# Editing a nanobody against a glutaredoxin family protein

The site on this glutaredoxin family protein from Pseudomonadota poses a mixed chemical problem. Two tryptophans and a cysteine lie in loops, with arginines and polar helical residues nearby, so a binder must cover aromatic surface while accommodating charge.

Target sequence: MKTGDEKLILYTRNWCGYCTMVKRAVAQLGLTLEERNIWDDPQWQNELMQARGRATVPVLLRQSTDGKSEWMGESRDIIRYLSHYRETLES

Starting nanobody sequence: EVQLVESGGGLVQPGGSLTLSCAASGFISSDSPMAWYRQAPGKKRELVAFIEGDGFTNYMDSVKGRFTISRDNAKNSVYLQMNSLRAEDTAVYYCAAASYYSLKISWGQGTLVTVSS

The predicted pose of the binder on its target:
């Protein structure tokens, strides 16, 4: 199944090692994601709290064109998903 | 209210070593990330290294392998071990701290490091 019909948004903060790991993986995969840094705007922190009950980062938001939103925590899971996403774009 | 005090700056020859210390007064959570920045004359303040509450570290490329950031949560302190110093490391070094969710960074007053023959 192709996943290229999603908008991908990465929630981060400054001085976040796991966020850095994810951003490096994004760059290596040749992807471009919208970044929402929770230190830049309290709205991003509030969105995480509403969606997940906690504002820990990194978090990947997957917004499909049909209006569904999926929220993924844990840097390793995010990197695994993005690698799969890149593969489906290439097929 | 948190105040940060840097110490350990001074004059050192190229190739030398220096240890910077930063002590926090007031409350800093063990989860709070801490960082060292530096500002050379005529340049913007730049991030040198940060350390997360769990000990995860990150360094700017030009200092990797030469500088080591560490923390002692029992003493509310963060350190920067600087080895193999170069003239381009000359700067005022600033300690910085934030909570995990903070939009606001607490800054120290800075300590001058001069690397010169």
């Amino acid at each position: 199944m192709k996943t290229g019909d999603e908008k991908l948004i990465l929630y981060t903060r400054n001085w976040c090692g796991y966020c850095t790991m994810v951003k490096r993986a994004v760059a290596q995969l040749g992807l471009t994601l919208e970044e929402r840094n929770i230190w830049d705007d309290p709205q991003w922190q509030n969105e995480l709290m509403q969606a997940r009950g906690r504002a820990t980062v990194p978090v990947l938001l997957r917004q499909s064109t049909d209006g569904k939103s999926e929220w993924m925590g844990e840097s390793r899971d995010i990197i695994r998903y993005l690698s799969h996403y890149r593969e489906t774009l290439e097929s | 209210e948190v105040q940060l005090v840097e110490s350990g700056g001074g004059l050192v020859q190229p190739g030398g070593s220096l240890t910077l210390s930063c002590a926090a007064s007031g409350f800093i959570s063990s989860d709070s990330p801490m960082a060292w920045y530096r500002q050379a004359p005529g340049k913007k303040r730049e991030l040198v290294a940060f350390i997360e509450g769990d000990g995860f570290t990150n360094y700017m490329d030009s200092v990797k392998g030469r500088f080591t950031i560490s923390r002692d949560n029992a003493k509310n302190s963060v350190y920067l071990q600087m080895n193999s110093l170069r003239a381009e490391d000359t700067a005022v070094y600033y300690c910085a701290a934030a909570s995990y969710y903070s939009l606001k960074i607490s800054w120290g007053q800075g300590t001058l490091v001069t690397v010169s023959s």

All structures and binding changes described here are computed predictions, not measurements. Numbering is sequential along each chain and follows no antibody scheme. Residues are the nanobody's unless assigned to the target, and CDR1 to CDR3 are its binding loops. Each mutant is built on the current lead, initially the starting nanobody.

## p.Tyr100Lys + p.Leu103Asp

In CDR3, Tyr100 lies against target Arg13 and Thr56 and hydrogen-bonds to target Trp39 and Val57. Leu103 covers target Trp39, Asp40 and Pro42. With these edits in place, predicted engagement is worse than for the current lead. Lys100 retains only target Arg13, and Asp103 grazes target Trp39. Lost packing and like-charge repulsion may both contribute.

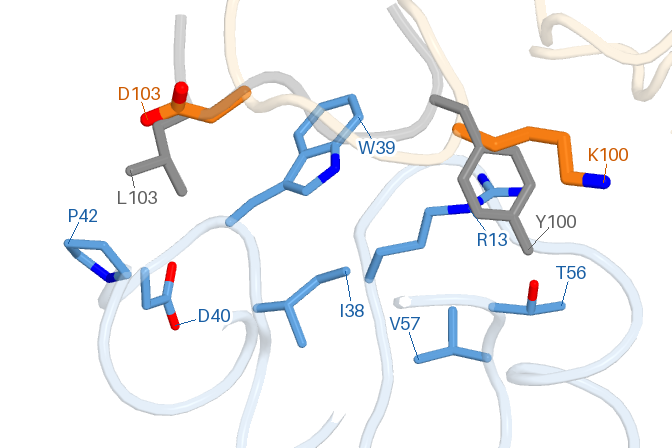
Edits p.Tyr100Lys + p.Leu103Asp near target Arg13, Trp39 and Asp40, with old side chains gray, new ones orange and target residues blue. Throughout, dashed lines are the polar contacts of just the one model drawn; the discussion ignores those that don't recur across predictions.

## p.Ala35Ser + p.Ser99Thr + p.Tyr100Phe

Ala35 in CDR1 meets target Trp15, Ser99 in CDR3 grazes target Trp39, and Tyr100 bonds to the backbone of target Val57. Binding probably deteriorates sharply. No reliable pose emerges, so the missing tyrosine hydroxyl and added polarity at position 35 are only possible causes.

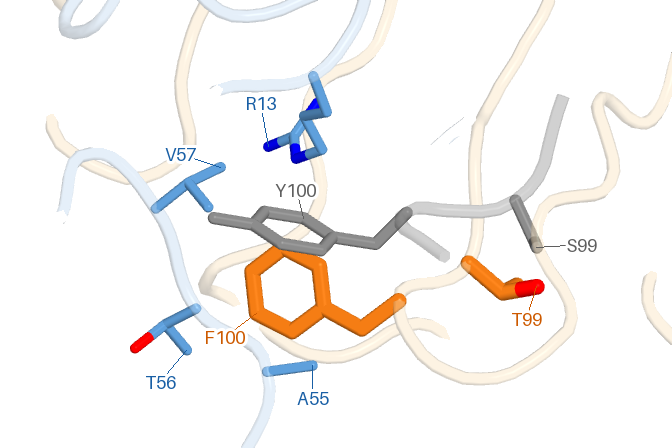
Edits p.Ser99Thr + p.Tyr100Phe with target Arg13, Thr56 and Val57.

## p.Phe56Ile + p.Ser99Asp + p.Leu103Gly

Phe56 in CDR2 covers target Gly17, Tyr18 and Met21, while Ser99 and Leu103 border target Trp39. The computed result is a gain, and this mutant becomes the current lead. Ile56 keeps only target Tyr18, and Asp99 and Gly103 skim target Trp39. Tyr100 loses target Thr56 and Val57. Framework Lys64 no longer approaches target Arg24, possibly easing repulsion, but the contacts otherwise leave the gain unexplained.

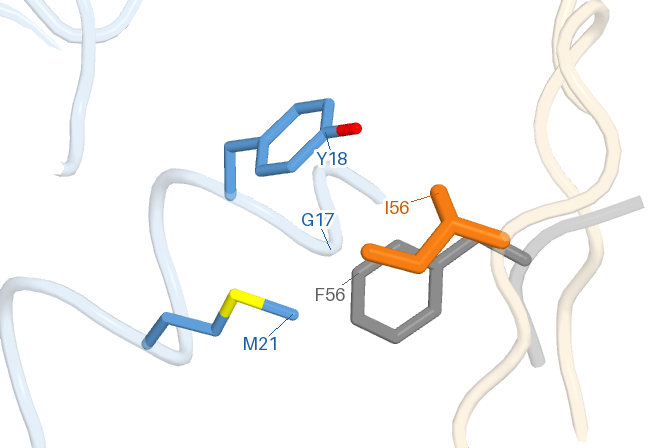
Edit p.Phe56Ile with target Gly17, Tyr18 and Met21.

## p.Phe50Leu + p.Asp99Thr

Phe50 in CDR2 spans target Trp15, Cys16 and Gly17, whereas Asp99 is peripheral. This mutant is predicted to perform far worse than the current lead. Thr99 stays peripheral, Leu50 misses target Gly17, and Glu52 loses its packing against target Cys16. The phenyl ring may therefore support a neighbouring contact as well as its own.

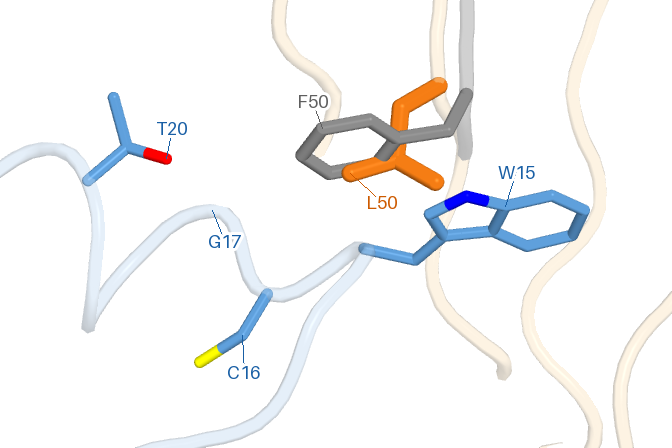
Edit p.Phe50Leu with target Trp15, Cys16 and Gly17.

## p.Phe50Tyr + p.Glu52Leu + p.Asn58Tyr

Beside Phe50, Glu52 forms a salt bridge with target Arg13, contacts target Cys16 and hydrogen-bonds to the backbone of target Gly17. Asn58 grazes target Thr20 and Arg24. With these CDR2 edits, modelled engagement is far worse. The pose is uncertain, but leucine cannot supply glutamate's polar bonds, a plausible cost.

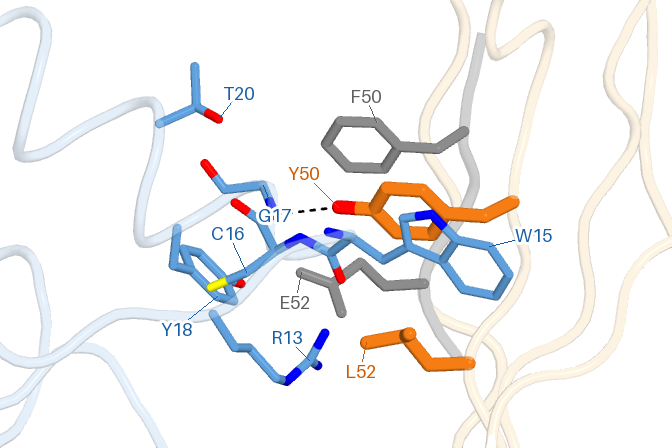
Edits p.Phe50Tyr + p.Glu52Leu with target Arg13, Trp15 and Gly17.

## p.Ile56Thr + p.Ala98Val + p.Ile105Phe

Ile56 meets target Tyr18. In CDR3, Ala98 touches both target tryptophans and Ile105 touches target Trp15. Binding probably deteriorates greatly. No dependable structure results, although the larger CDR3 side chains may crowd target Trp15.

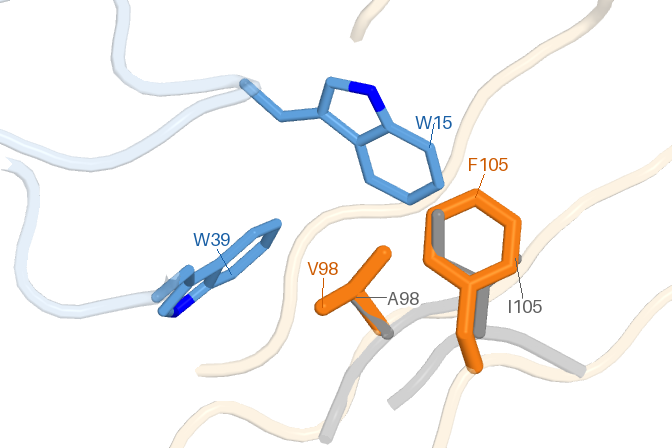
Edits p.Ala98Val + p.Ile105Phe laid onto the earlier pose, with target Trp15 and Trp39.

## p.Pro33Ile + p.Glu52Ile + p.Gly103Met

Pro33 in CDR1 rests on both target tryptophans, Glu52 pairs with target Arg13, and Gly103 skims target Trp39. The predicted result is a large loss. The nanobody cannot be placed confidently, and removing either the carboxylate or the rigid proline could contribute.

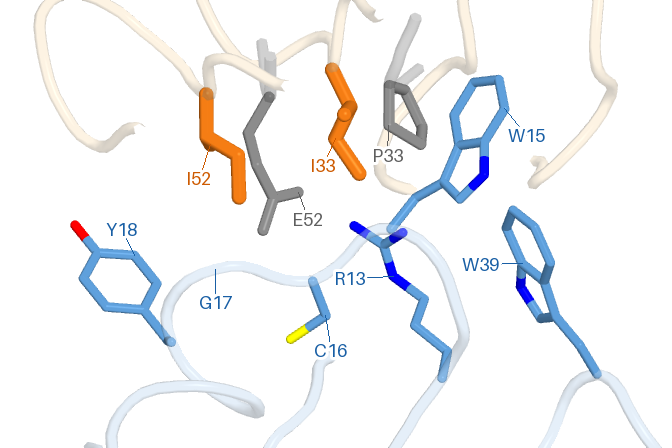
Edits p.Pro33Ile + p.Glu52Ile with target Arg13, Trp15 and Trp39.

## p.Met34Tyr + p.Ile56Gly + p.Tyr101Gly

Met34 in CDR1 grazes target Trp15, Ile56 meets target Tyr18, and Tyr101 in CDR3 lies against target Gln45. This mutant is expected to perform about on par with the current lead, which is retained. Tyr34 remains marginal and both glycines give up packing, suggesting that those contacts are dispensable or their loss is offset.

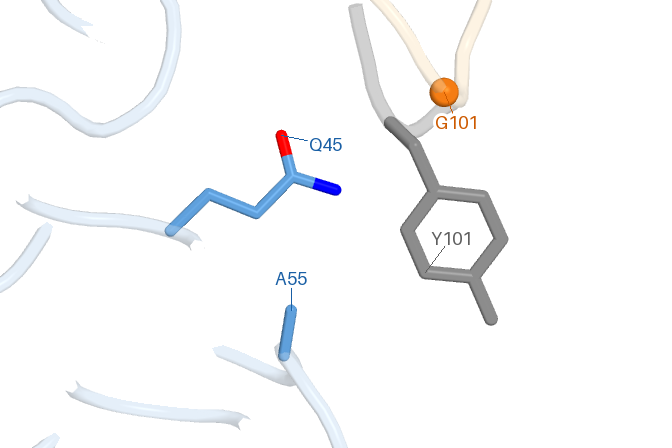
Edit p.Tyr101Gly with target Gln45 and Ala55.

## p.Phe50Gly + p.Asn58Asp + p.Tyr100Ile

Phe50 covers target Trp15 through Gly17, Asn58 is peripheral, and the Tyr100 backbone bonds to target Trp39. With these edits in place, predicted engagement is far worse. No trustworthy pose is available, but a cavity left by the Phe50 ring is a reasonable suspect.

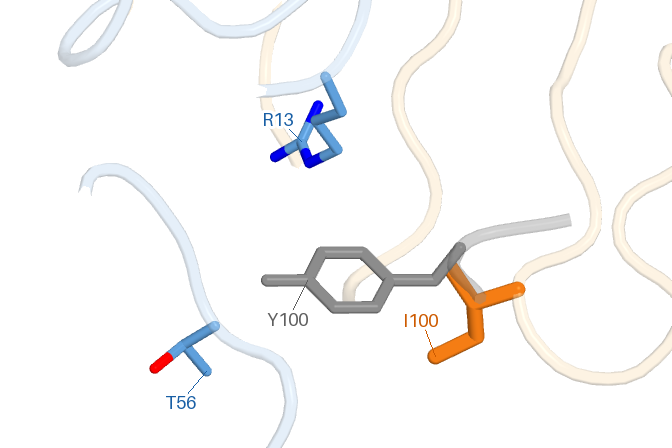
Edit p.Tyr100Ile laid onto the earlier pose, with target Arg13 and Thr56.

## p.Asn58Asp + p.Ala97Val + p.Ser102Thr

Asn58 lightly touches target Thr20 and Arg24, while Ala97 and Ser102 in CDR3 graze target Trp15 and Trp39, respectively. Binding probably improves, and all three edits are carried forward. Asp58 forms a salt bridge with target Arg24, although Lys64 again approaches that arginine. Val97 and Thr102 remain marginal. The new charge pair may explain the gain, but it is not tested alone.

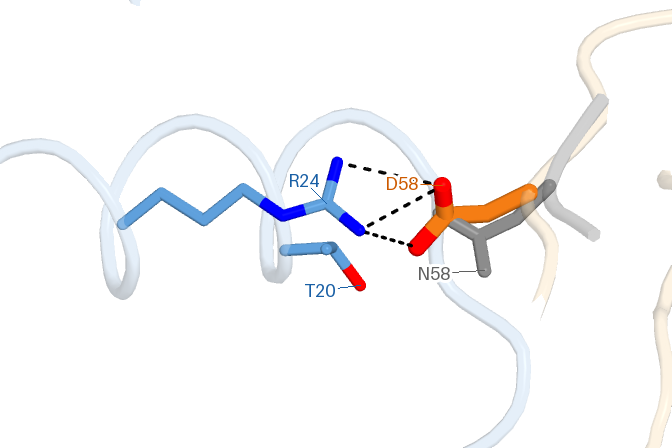
Edit p.Asn58Asp with target Thr20 and Arg24.

## p.Glu52Val + p.Tyr100Glu + p.Tyr101Phe

Glu52 and Tyr100 both contact target Arg13, and Tyr101 meets target Gln45. The computed result is a large loss relative to the current lead. Val52 loses the salt bridge and hydrogen bond, Glu100 keeps only its backbone bond, and Phe101 makes glancing contacts. A carboxylate at position 100 apparently cannot replace the one at 52.

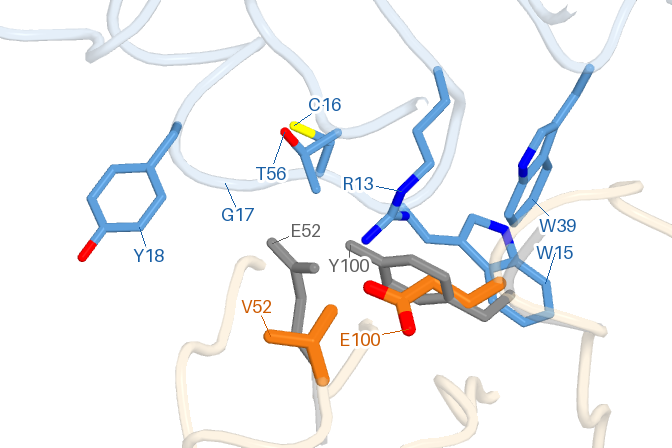
Edits p.Glu52Val + p.Tyr100Glu with target Arg13, Gly17 and Trp39.

## p.Phe50Val + p.Asp99Leu

Phe50 spans target Trp15 through Gly17, and Asp99 skims target Trp39. This mutant is predicted to perform worse. Leu99 stays peripheral, Val50 reaches only target Trp15, and Glu52 loses target Cys16. Reduced packing seems to outweigh a new hydrogen bond from Asp58 to target Thr20.

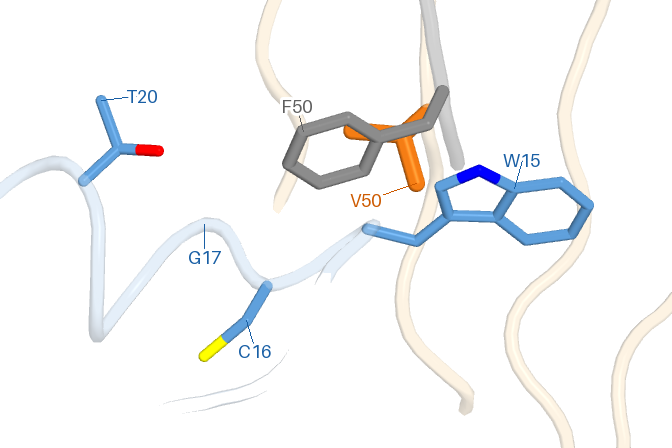
Edit p.Phe50Val with target Trp15, Cys16 and Thr20.

## p.Asp54Asn + p.Tyr100Leu

Asp54 in CDR2 has no stable contact, while Tyr100 lies against target Arg13 and bonds through its backbone to target Trp39. With both edits, modelled engagement is better, and this mutant becomes the current lead. Leu100 preserves both interactions and Asn54 remains unengaged, so the contacts do not explain the gain.

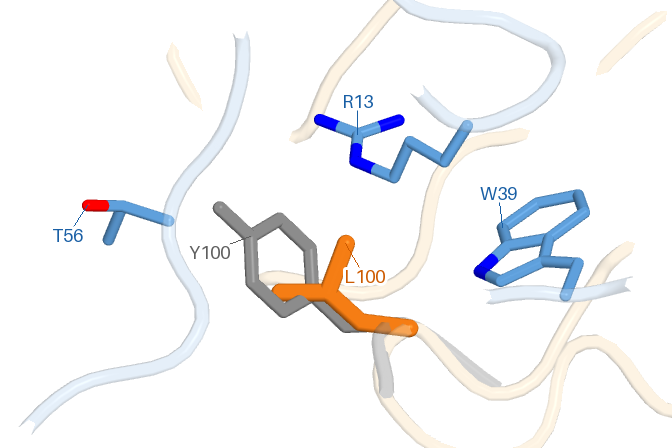
Edit p.Tyr100Leu with target Arg13, Trp39 and Thr56.

## p.Ile56Leu + p.Asp58Gly + p.Gly103Ser

Ile56 meets target Tyr18, Asp58 now only grazes target Thr20, and Gly103 skims target Trp39. Binding probably deteriorates. Leu56 adds target Gly17 and Ser103 bonds to target Gln45, but Gly58 disengages. Pro33 packing and the Leu100 backbone bond to target Trp39 also disappear, perhaps outweighing the additions.

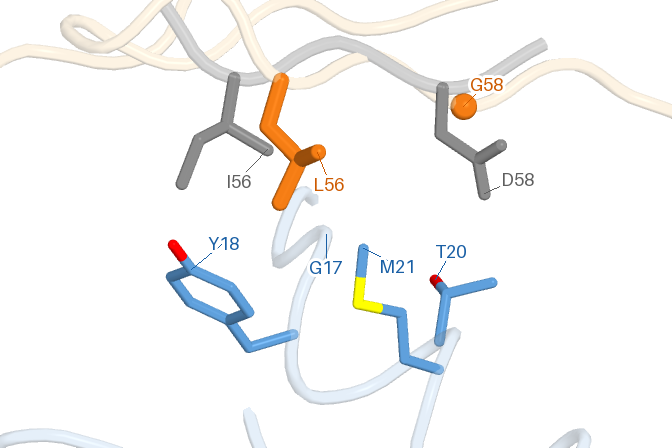
Edits p.Ile56Leu + p.Asp58Gly with target Gly17, Tyr18 and Thr20.

## p.Ile56Gly + p.Asp58Gly + p.Val97Ala

Ile56 rests on target Tyr18, while Asp58 and Val97 brush target Thr20 and Trp15, respectively. The predicted result is a loss. Neither glycine holds a contact, and Ala97 remains marginal. Since an earlier mutant tolerates Gly56, positions 58 and 97 may matter more here.

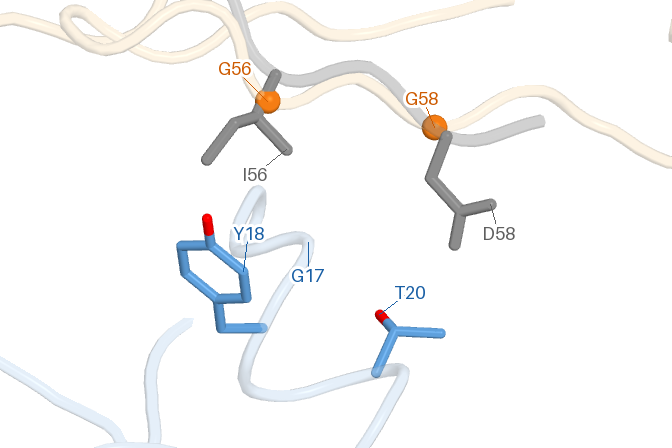
Edits p.Ile56Gly + p.Asp58Gly with target Tyr18 and Thr20.

## p.Ile56Trp + p.Tyr101Val

Ile56 contacts target Tyr18, and Tyr101 now only grazes target Trp39 and Gln45. This mutant is expected to perform worse than the current lead. Trp56 exchanges target Tyr18 for target Gly17 and Met21, and the Val101 backbone bonds to target Gln45. These contacts offer no clear cause.

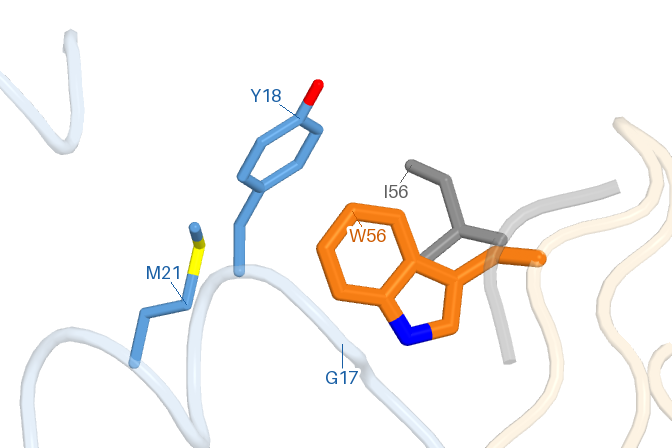
Edit p.Ile56Trp with target Gly17, Tyr18 and Met21.

## p.Val97Ser + p.Gly103Trp

Val97 and Gly103 lightly touch target Trp15 and Trp39, respectively. With these edits in place, predicted engagement is far worse. Ser97 stays marginal. Trp103 settles against target Trp39 and Gln45, while Pro33 and Leu100 lose their hold on target Trp39, suggesting that the new ring displaces more useful contacts.

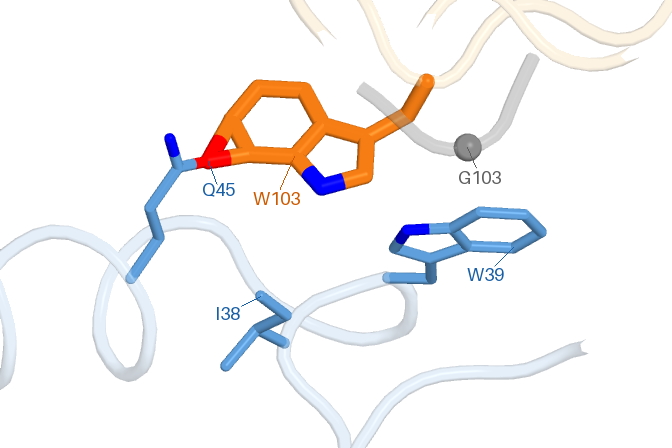
Edit p.Gly103Trp with target Ile38, Trp39 and Gln45.

## p.Ile56His + p.Val97Phe + p.Thr102Trp

Ile56 meets target Tyr18, while Val97 and Thr102 skim the target tryptophans. Binding probably deteriorates severely. His56 shifts to target Gly17, and Phe97 and Trp102 make only glancing contact. Their bulk might strain CDR3, although the contacts do not establish this.

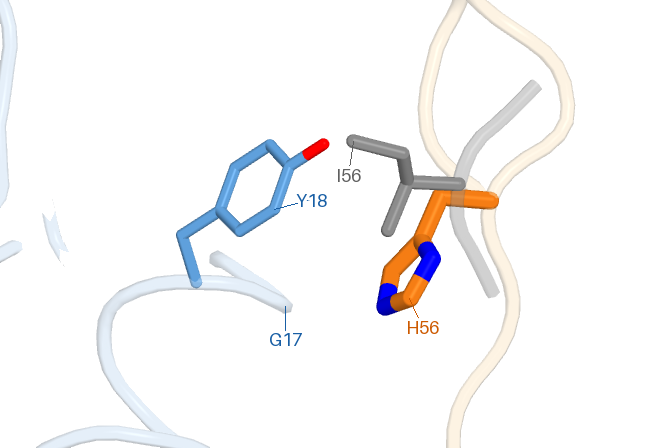
Edit p.Ile56His with target Gly17 and Tyr18.

## p.Met34Leu + p.Glu52Tyr + p.Gly103Trp

Met34 and Gly103 graze the target tryptophans, and Glu52 pairs with target Arg13. The computed result is a large loss. No reliable pose is found, but the missing carboxylate and added bulk at position 103 are both plausible causes.

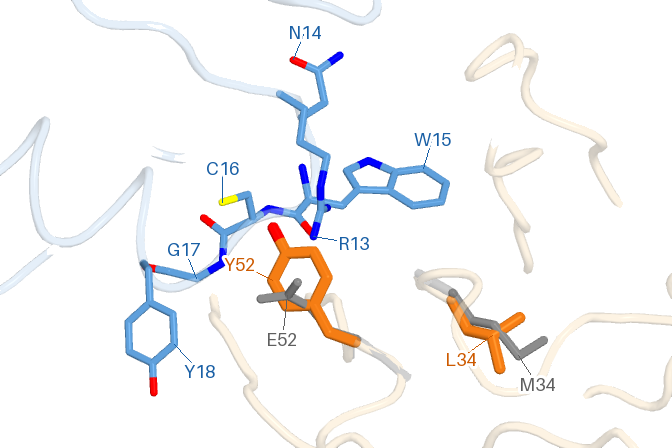
Edits p.Met34Leu + p.Glu52Tyr laid onto the earlier pose, with target Arg13, Trp15 and Cys16.

## The resulting design and the target's preferences

The best design carries p.Asp54Asn + p.Phe56Ile + p.Asn58Asp + p.Ala97Val + p.Ser99Asp + p.Tyr100Leu + p.Ser102Thr + p.Leu103Gly. Its predicted binding is far better than that of the starting nanobody, and its interface is modelled with moderate confidence.

Final sequence: EVQLVESGGGLVQPGGSLTLSCAASGFISSDSPMAWYRQAPGKKRELVAFIEGNGITDYMDSVKGRFTISRDNAKNSVYLQMNSLRAEDTAVYYCAVADLYTGKISWGQGTLVTVSS

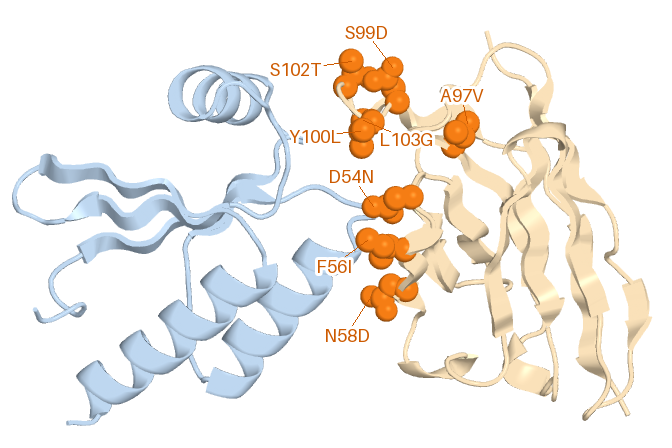
The final complex, with the target pale blue, the nanobody pale orange and side chains that differ from the start as orange spheres.

Because every mutant combines edits, preferences at single positions are inferences. The predictions favor enclosing target Trp15 with Pro33, Ala35, Tyr37, Leu47, Phe50, Ala96, Ala98 and Ile105, a largely nonpolar set. They most consistently favor phenylalanine at 50 and glutamate at 52, facing target Arg13 and Gly17, since every mutant replacing either fares worse.

Target Trp39 appears best served by Pro33, a small Ala98 and the backbone of position 100, where leucine suffices to contact target Arg13. Isoleucine at 56, aspartate at 58 and glycine at 103 accompany predicted gains, although the Asp58 salt bridge does not persist in the final model. The predictions disfavor charge at position 100, added bulk around the target tryptophans, and new peripheral contacts gained at the expense of the existing hold on target Trp39.